Q: The target is urease subunit gamma from Yersinia rohdei: MQLTPREVEKLMIYTLSDVAFKRKARGLKLNYPEAVSIITVTALEGARDGKSLEDVMKEASKVLTKDDVMEGVADLIPNVQVEAIFTDGSRLVTVHDPIK

The starting binder is a nanobody: DVQLVESGGGLVQPGGSLRLSCAASGRTFSSYILGWFRQAPGKEREFIGAISAFSIIKYYALSEYGRFTISRDNSKNTLYLQMNSLRPEDTAVYYCAANLDIPPLRVGEAQYWGQGTLVTVSS

Computed backbone of the complex, before any changes:
Amino acid sequence: MQLTPREVEKLMIYTLSDVAFKRKARGLKLNYPEAVSIITVTALEGARDGKSLEDVMKEASKVLTKDDVMEGVADLIPNVQVEAIFTDGSRLVTVHDPIK
Amino acid sequence: DVQLVESGGGLVQPGGSLRLSCAASGRTFSSYILGWFRQAPGKEREFIGAISAFSIIKYYALSEYGRFTISRDNSKNTLYLQMNSLRPEDTAVYYCAANLDIPPLRVGEAQYWGQGTLVTVSS
């Protein structure tokens, strides 16, 4: 199976998020790449599930709290946009201050 | 080597719009995280935002997220910054950067820099 470079980028994000979710379940504090991967995958999966843009934005903004991440990580992620494919096409999911 | 050349700067009135371009030459453009920075007179260079190699993720400084949009066209080896609702405070030299570390929040963490393009917002 041949993957485009964009598909490889997405696969790496999903792989990191799987590791990050397992670490979170064990009570480990997440680093910056792990936190971003969870936020990103939450948005990608919500769009794939057929949820509305508004619902996906809400879910991605709630998936992590400051207790889930290492000290200082939340301050490094003030705004993230994820390009996700919804039922009516590609849209940007904007997640403001995603770790509270 | 990667060479980065910004263009599209100039004088614009408050409330106006401007689109900056950054043309890249040399090594594979599509493998880099790219970003925009700016430096106002007498201030330190500040991060505006960055975009992943294939645009899946964009990062913005909170103060700019509503007015500025980063995009890239890997087929043209070009990075863009669309700036809307410009204010006098946006007056600065704007720099593109390549091979940013994640998080792209420090000037010393980008490996390649352009020479900058001046944007002046004044009535």
């Amino acid at each position: 199976m041949q993957l485009t470079p964009r598909e490889v980028e997405k696969l790496m994000i999903y792989t990191l998020s799987d590791v990050a979710f397992k670490r979170k379940a064990r009570g480990l504090k997440l680093n910056y790449p792990e936190a971003v991967s969870i936020i990103t995958v939450t948005a990608l999966e919500g769009a794939r599930d057929g949820k509305s843009l508004e619902d996906v934005m809400k879910e991605a903004s709630k998936v992590l709290t400051k207790d889930d991440v290492m000290e200082g990580v939340a301050d490094l992620i003030p705004n993230v946009q994820v390009e996700a494919i919804f039922t009516d096409g590609s849209r940007l999911v904007t997640v403001h201050d995603p770790i509270k | 080597d990667v060479q980065l050349v910004e263009s599209g700067g100039g004088l614009v009135q408050p409330g106006g719009s401007l689109r900056l371009s950054c043309a890249a030459s040399g090594r594979t453009f599509s493998s880099y995280i790219l970003g925009w920075f700016r430096q106002a007179p007498g201030k330190e260079r500040e991060f505006i935002g960055a975009i992943s190699a294939f645009s899946i993720i964009k990062y913005y400084a909170l103060s700019e997220y509503g007015r500025f949009t980063i995009s890239r066209d890997n087929s043209k080896n070009t990075l863009y910054l669309q700036m809307n609702s410009l204010r006098p405070e946006d007056t600065a030299v704007y720099y593109c950067a390549a091979n940013l570390d994640i998080p792209p929040l420090r000037v010393g963490e980008a490996q390649y820099w352009g020479q900058g393009t001046l944007v002046t917002v004044s009535s």

Where do they meet?

A: The binder's CDR2 loop lies against target helix residues including Arg6, Glu9 and Ile13. Binder Ile56, Lys58 and Tyr60 pair backbone to backbone with a target strand at Glu83, Gln81 and Asn79, while CDR3 reaches target Tyr32 and Leu76. Numbering runs sequentially along each chain and follows no antibody scheme. All structures and binding effects here are predicted, not measured.

Q: What do the binder mutations Ala53Leu and Phe54Met do in the first round?

A: Computed binding goes up, and both are kept. In CDR2, Met54 preserves phenylalanine's packing against target Pro5, Arg6 and Glu9, while Leu53, like alanine, only grazes target Glu9. These similar contacts leave the gain unexplained.

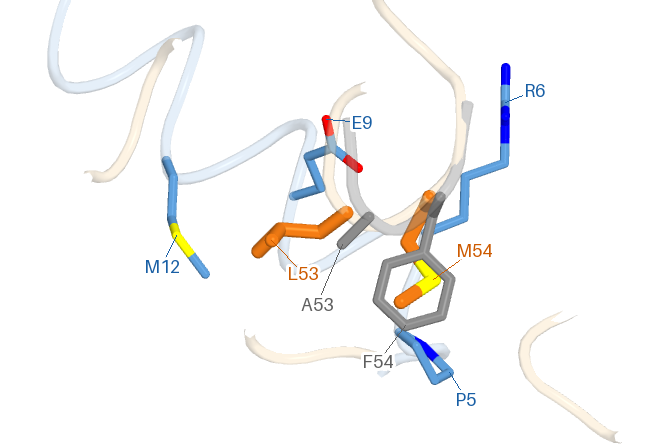
Phe54Met and Ala53Leu by target Pro5, Arg6 and Glu9, with old side chains gray, new ones orange and target residues blue. The close-ups each come from a single predicted structure, whose polar contacts are dashed; a bond that most other predictions lack is treated as absent in the text.

Q: What about Ile56Met with Lys58Arg?

A: The prediction is about level, so neither is adopted. Met56 keeps isoleucine's contacts and extends to target Leu44, and Arg58 retains the backbone bond to target Gln81. The extra reach brings the pair no evident benefit.

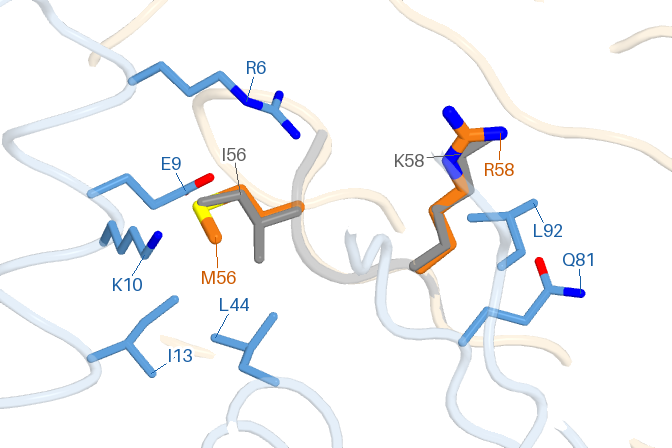
Ile56Met and Lys58Arg near target Ile13, Leu44 and Gln81.

Q: And Met54Trp with Ile56Asn?

A: Computed binding drops sharply, and no reliable pose emerges. Ile56 had nestled against target Arg6, Glu9, Lys10 and Ile13. Polar asparagine may suit their hydrocarbon portions poorly, or tryptophan may be too bulky at 54.

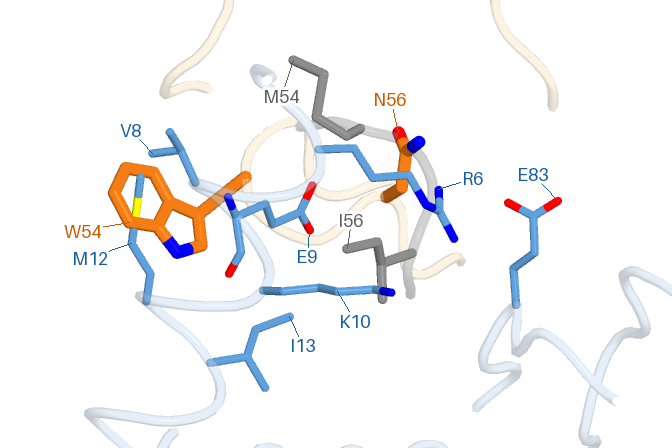
Met54Trp and Ile56Asn laid onto the earlier pose, near target Arg6, Glu9 and Ile13.

Q: How do Tyr59Arg and Pro103Phe fare?

A: They come out ahead in the prediction and join the best design so far. In CDR3, proline had only brushed target Pro33, whereas Phe103 covers target Leu16, Pro33, Val36 and Ser37, a largely nonpolar patch suited to an aromatic ring. Arg59 trades packing on target Val36 for hydrogen bonds to target Tyr32 and the backbone of target Leu76. Either mutation could supply the gain.

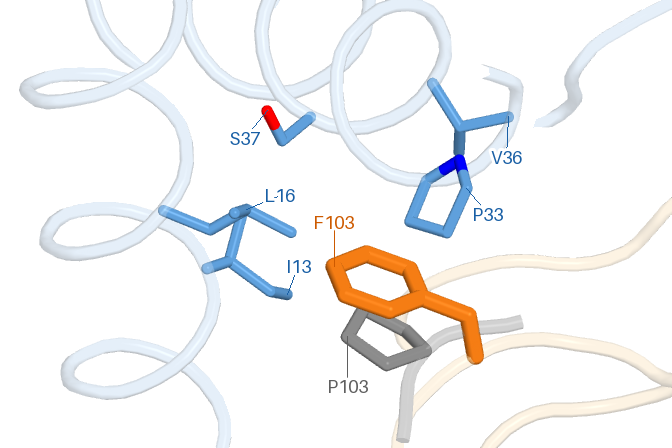
Pro103Phe beside target Leu16, Pro33, Val36 and Ser37.

Q: What does Lys58Arg do alone?

A: It raises computed binding and is carried forward. The backbone bond to target Gln81 remains, and arginine now also rests against that residue, perhaps helped by its broad, flat guanidinium group. Its earlier level result came with Met56 and in a different background.

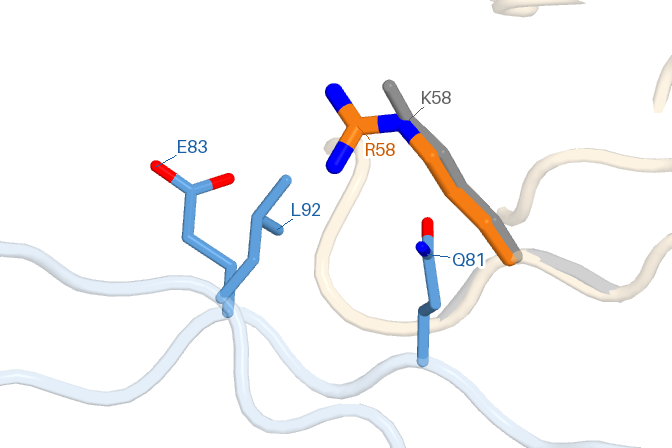
Lys58Arg near target Gln81, Glu83 and Leu92.

Q: Next, Arg59Tyr with Leu105Arg?

A: This pair falls far behind in the prediction. Tyr59 loses the hydrogen bond to target Tyr32, and Phe103 leaves target Leu16, Pro33 and Val36. Arg105 gains contact with target Tyr32, and Arg58 forms a salt bridge with target Glu83, but these apparently cannot compensate.

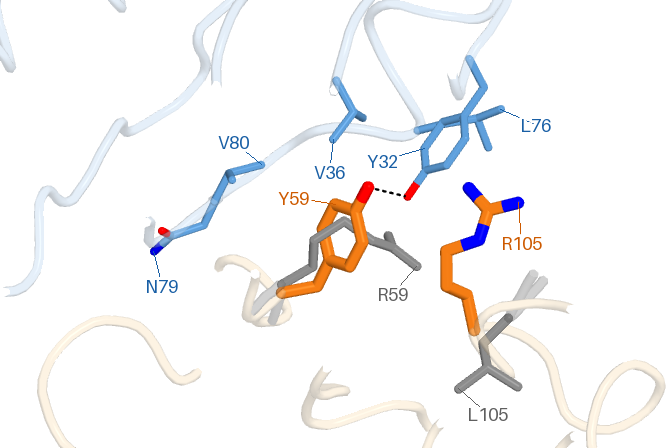
Arg59Tyr and Leu105Arg near target Tyr32, Val36 and Leu76.

Q: Suppose Leu105Arg comes with Ile102Leu instead?

A: Computed binding goes down. Ile102 had touched target Met12, but neither new side chain holds a steady contact, and Phe103 loses target Leu16. This suggests that CDR3 sits less snugly.

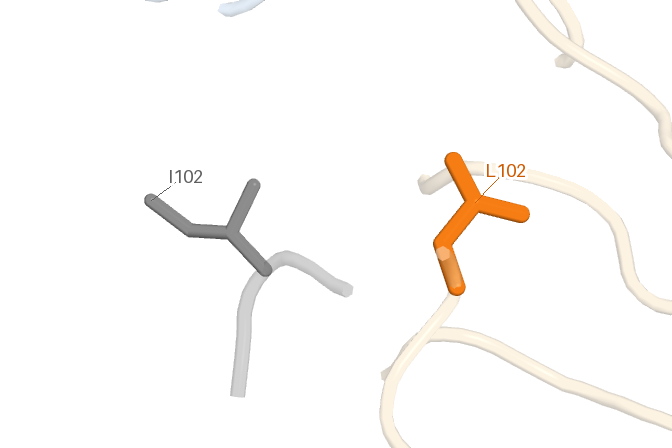
Ile102Leu, with the old binder laid onto the new pose and no target residue close enough to draw.

Q: And Leu105Arg by itself?

A: It lowers computed binding steeply. Neither leucine nor arginine at 105 has a lasting target contact here, yet Phe103 comes away from target Leu16 and Pro33. The damage seems indirect, perhaps because the charged side chain shifts the loop.

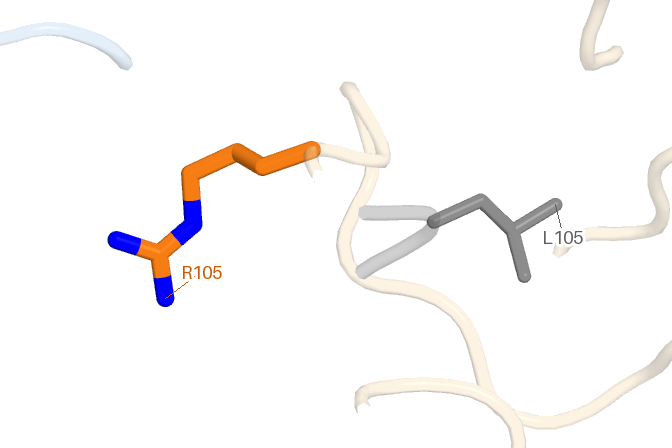
Leu105Arg, with the old binder laid onto the new pose and no target residue within drawing range.

Q: What happens with Leu53Trp and Arg59Tyr?

A: The design comes out behind in the prediction. Trp53 adds packing against target Glu9 and Met12, while Tyr59 exchanges the hydrogen bond to target Tyr32 for contact with target Val36 and Val80. Added packing alone does not assure an improvement.

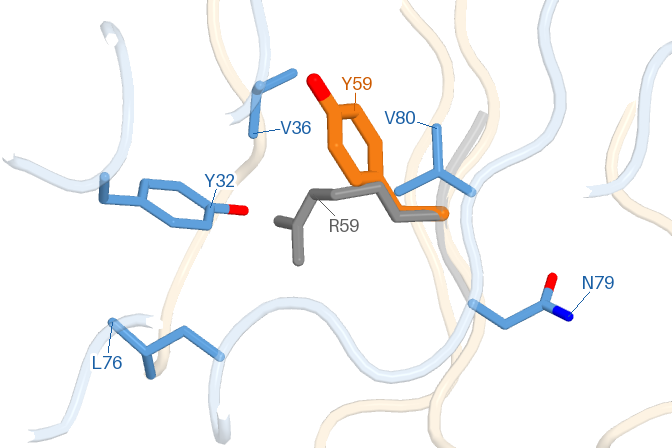
Arg59Tyr among target Tyr32, Val36 and Val80.

Q: How about Ile57Leu with Arg58Ser?

A: Computed binding goes far down, and the binder's placement becomes uncertain. Ile57 had fitted against target Ile13, Val36 and Thr40, and Arg58 against target Gln81. Leucine's different branching or serine's short reach could spoil that fit.

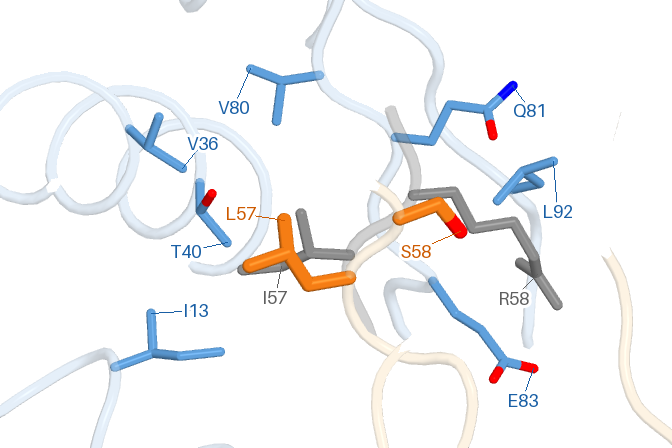
Ile57Leu and Arg58Ser near target Ile13, Thr40 and Gln81.

Q: What follows from Ser52Ala with Arg59Tyr?

A: A large fall in computed binding, with no trustworthy pose. Alanine lacks the hydroxyl through which Ser52 bonded to target Glu9. That is a plausible cause, though Arg59 and its bond to target Tyr32 are removed too.

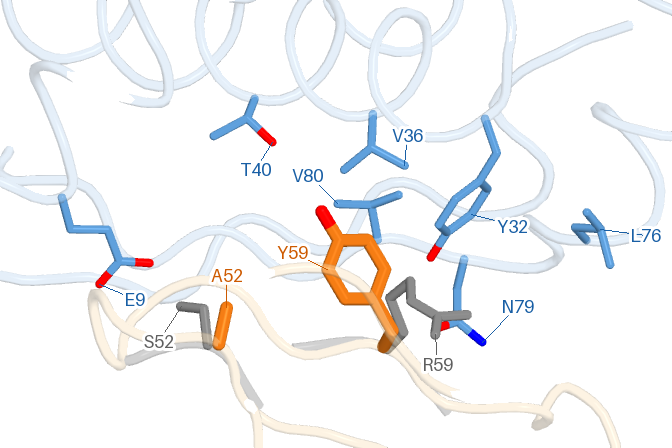
Ser52Ala and Arg59Tyr laid onto the earlier pose, near target Glu9 and Tyr32.

Q: And Asp101Gly with Ile102Leu, in CDR3?

A: The pair comes out ahead in the prediction, so both stay. Position 101 has no stable target contact either way, and Leu102 meets target Met12 as isoleucine did. The contacts do not explain the gain, although removing a charge or freeing the backbone might help the loop settle.

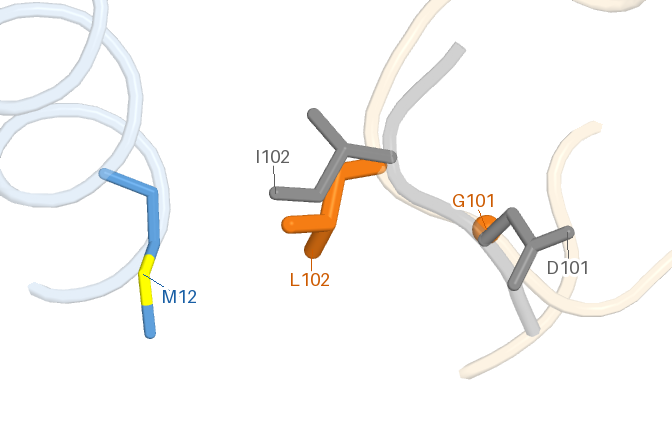
Asp101Gly and Ile102Leu with target Met12.

Q: Where do Met54Glu and Arg59Tyr lead?

A: Computed binding is essentially unchanged, and the best design so far stands. Glu54 stops packing against target Glu9 but keeps the backbone bonds to target Arg6 and Glu9, which may explain the tolerance. Tyr59 gives up arginine's hydrogen bonds and leans on target Val36.

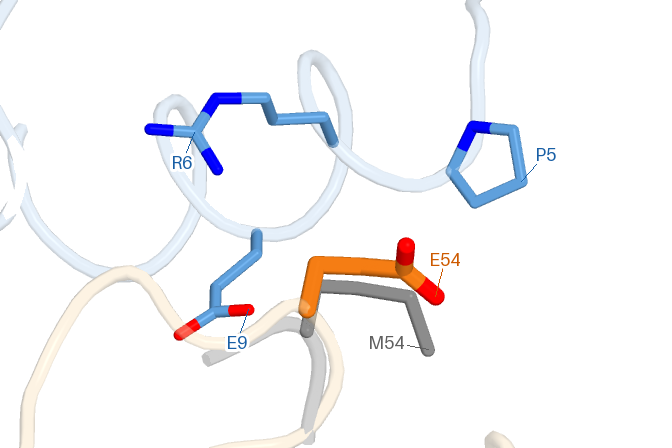
Met54Glu beside target Pro5, Arg6 and Glu9.

Q: What of Leu53Arg with Arg59Tyr?

A: In the prediction, they come out behind. Arg53 gains a backbone bond to target Glu9, but Tyr59 only skims the surface, losing the bonds to target Tyr32 and Leu76. Arg58 also shifts its packing from target Gln81 to Leu92. The losses may outweigh the gains.

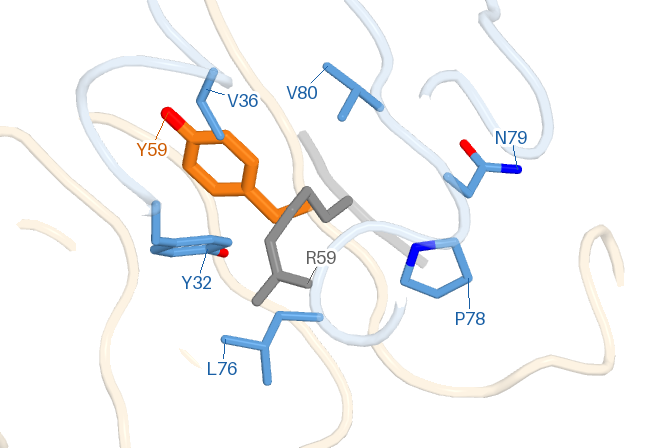
Arg59Tyr near target Tyr32, Leu76 and Asn79.

Q: How does the round with Ser52Asn and Phe103Val go?

A: Computed binding plunges, leaving no dependable pose. Asparagine may not reproduce serine's bond to target Glu9, and valine is probably too small to span the patch around target Leu16, Pro33 and Val36. Their effects cannot be separated.

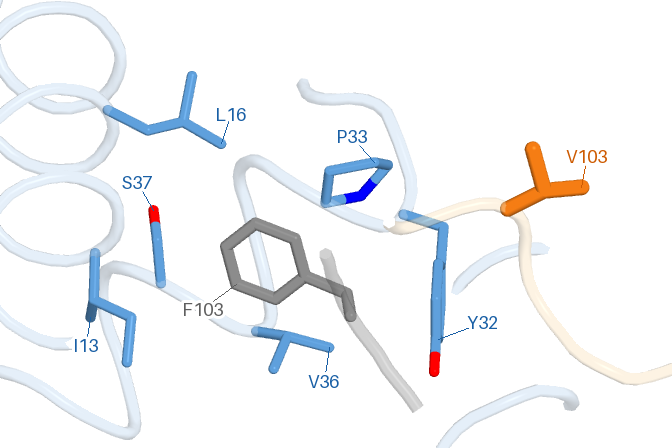
Phe103Val laid onto the earlier pose, by target Leu16, Pro33 and Val36.

Q: What about Arg59Tyr with Pro104Leu?

A: Computed binding goes up, and both are retained. Tyr59 replaces arginine's hydrogen bonds with nonpolar packing against target Val36, Pro78 and Val80. Leu104 loses proline's backbone bond to target Tyr32 and hardly touches it, but framework residues Phe47 and Leu62 now reach target Pro78 and Asn79, respectively. Since earlier pairs containing Arg59Tyr brought no gain, replacing proline may permit a fit that suits tyrosine.

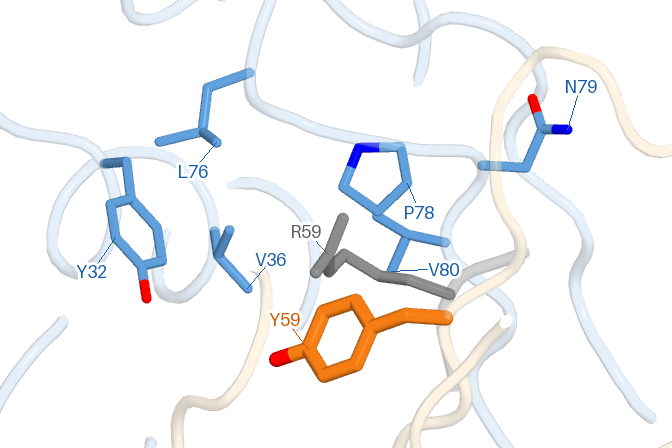
Arg59Tyr beside target Val36, Pro78 and Val80.

Q: What if Leu53Ala and Arg58Lys restore those starting residues?

A: That variant comes out behind in the prediction. Lys58 keeps the backbone pairing with target Gln81, and the Ala53 backbone bonds to target Glu9. However, Phe47 and Tyr59 both lose target Pro78, so the cost may arise away from the mutations.

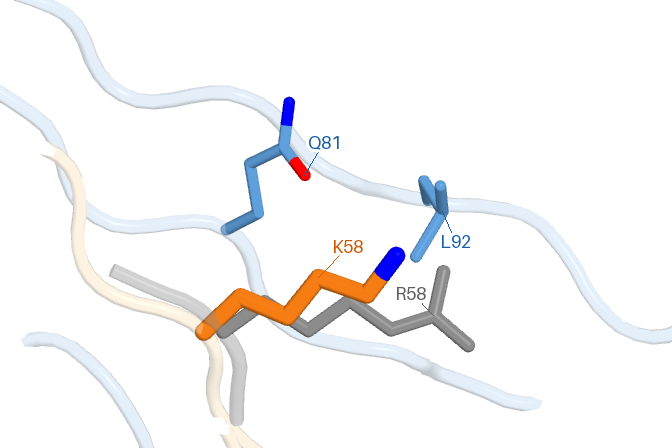
Arg58Lys near target Gln81 and Leu92.

Q: And Arg106Lys with Gln111Asp?

A: Computed binding declines. Lys106 keeps arginine's charge but not its packing against target Leu76, while position 111 makes no steady contact before or after. Phe47 and Tyr59 again part from target Pro78, which may contribute.

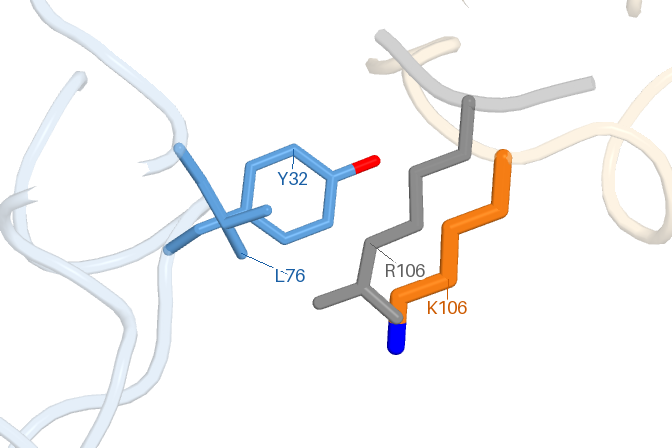
Arg106Lys near target Tyr32 and Leu76.

Q: What does Leu105Arg do in this background?

A: It puts the design behind in the prediction. Leu105 now lies against target Tyr32, Leu76 and Pro78. Arginine keeps the first two and bonds to the backbone of target Leu76, but loses target Pro78, as do Phe47 and Tyr59. As before, it seems to disturb packing elsewhere in the binder.

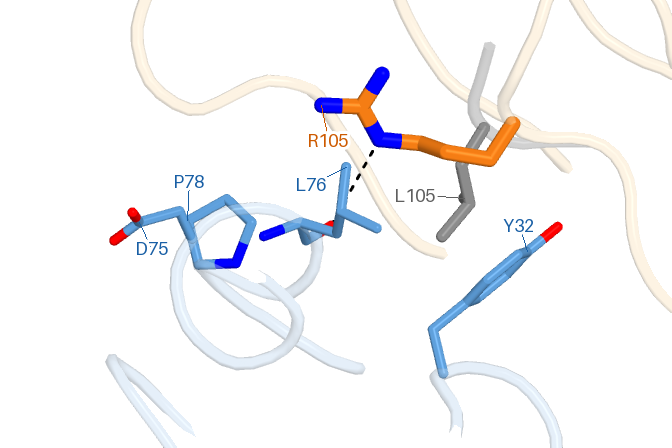
Leu105Arg among target Tyr32, Leu76 and Pro78.

Q: Which design is best overall?

A: The one carrying Ala53Leu, Phe54Met, Lys58Arg, Asp101Gly, Ile102Leu, Pro103Phe and Pro104Leu, with tyrosine back at 59. It comes out far ahead of the start in the prediction, with a confidently modelled interface. Its sequence is: DVQLVESGGGLVQPGGSLRLSCAASGRTFSSYILGWFRQAPGKEREFIGAISLMSIIRYYALSEYGRFTISRDNSKNTLYLQMNSLRPEDTAVYYCAANLGLFLLRVGEAQYWGQGTLVTVSS

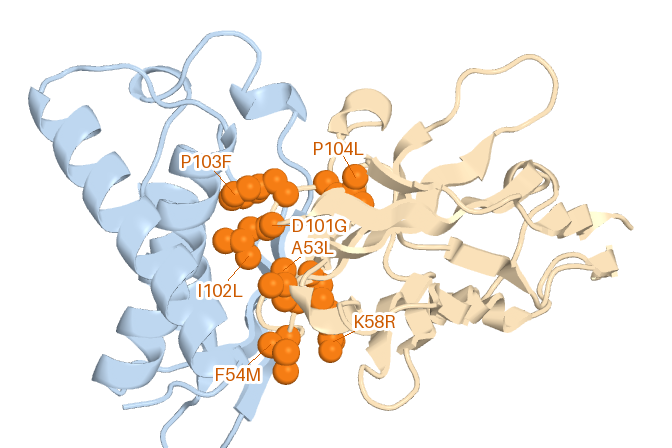
The final complex, with the target pale blue, the binder pale orange and side chains that differ from the start as orange spheres.

Q: So what does this target want from a binder?

A: The predictions favor backbone pairing from binder positions 56, 58 and 60 to the target strand, with arginine preferred at 58. Against the target helices, they favor keeping a small hydroxyl at 52 for target Glu9, a nonpolar side chain at 56 and isoleucine at 57, though the evidence comes from paired mutations.

In CDR3, they favor an aromatic ring at 103 over target Leu16, Pro33 and Val36, with Leu105 and Arg106 against target Leu76. Position 59 depends on its surroundings: arginine offers hydrogen bonds, while tyrosine, accompanied by Leu104, packs against target Val36, Pro78 and Val80.

The clearest thing to avoid is arginine at 105, which lowers computed binding on its own in two backgrounds. The predictions also disfavor Trp54 combined with Asn56, and mutations that pull Phe103 off its patch or break the packing around target Pro78, even when new polar contacts appear.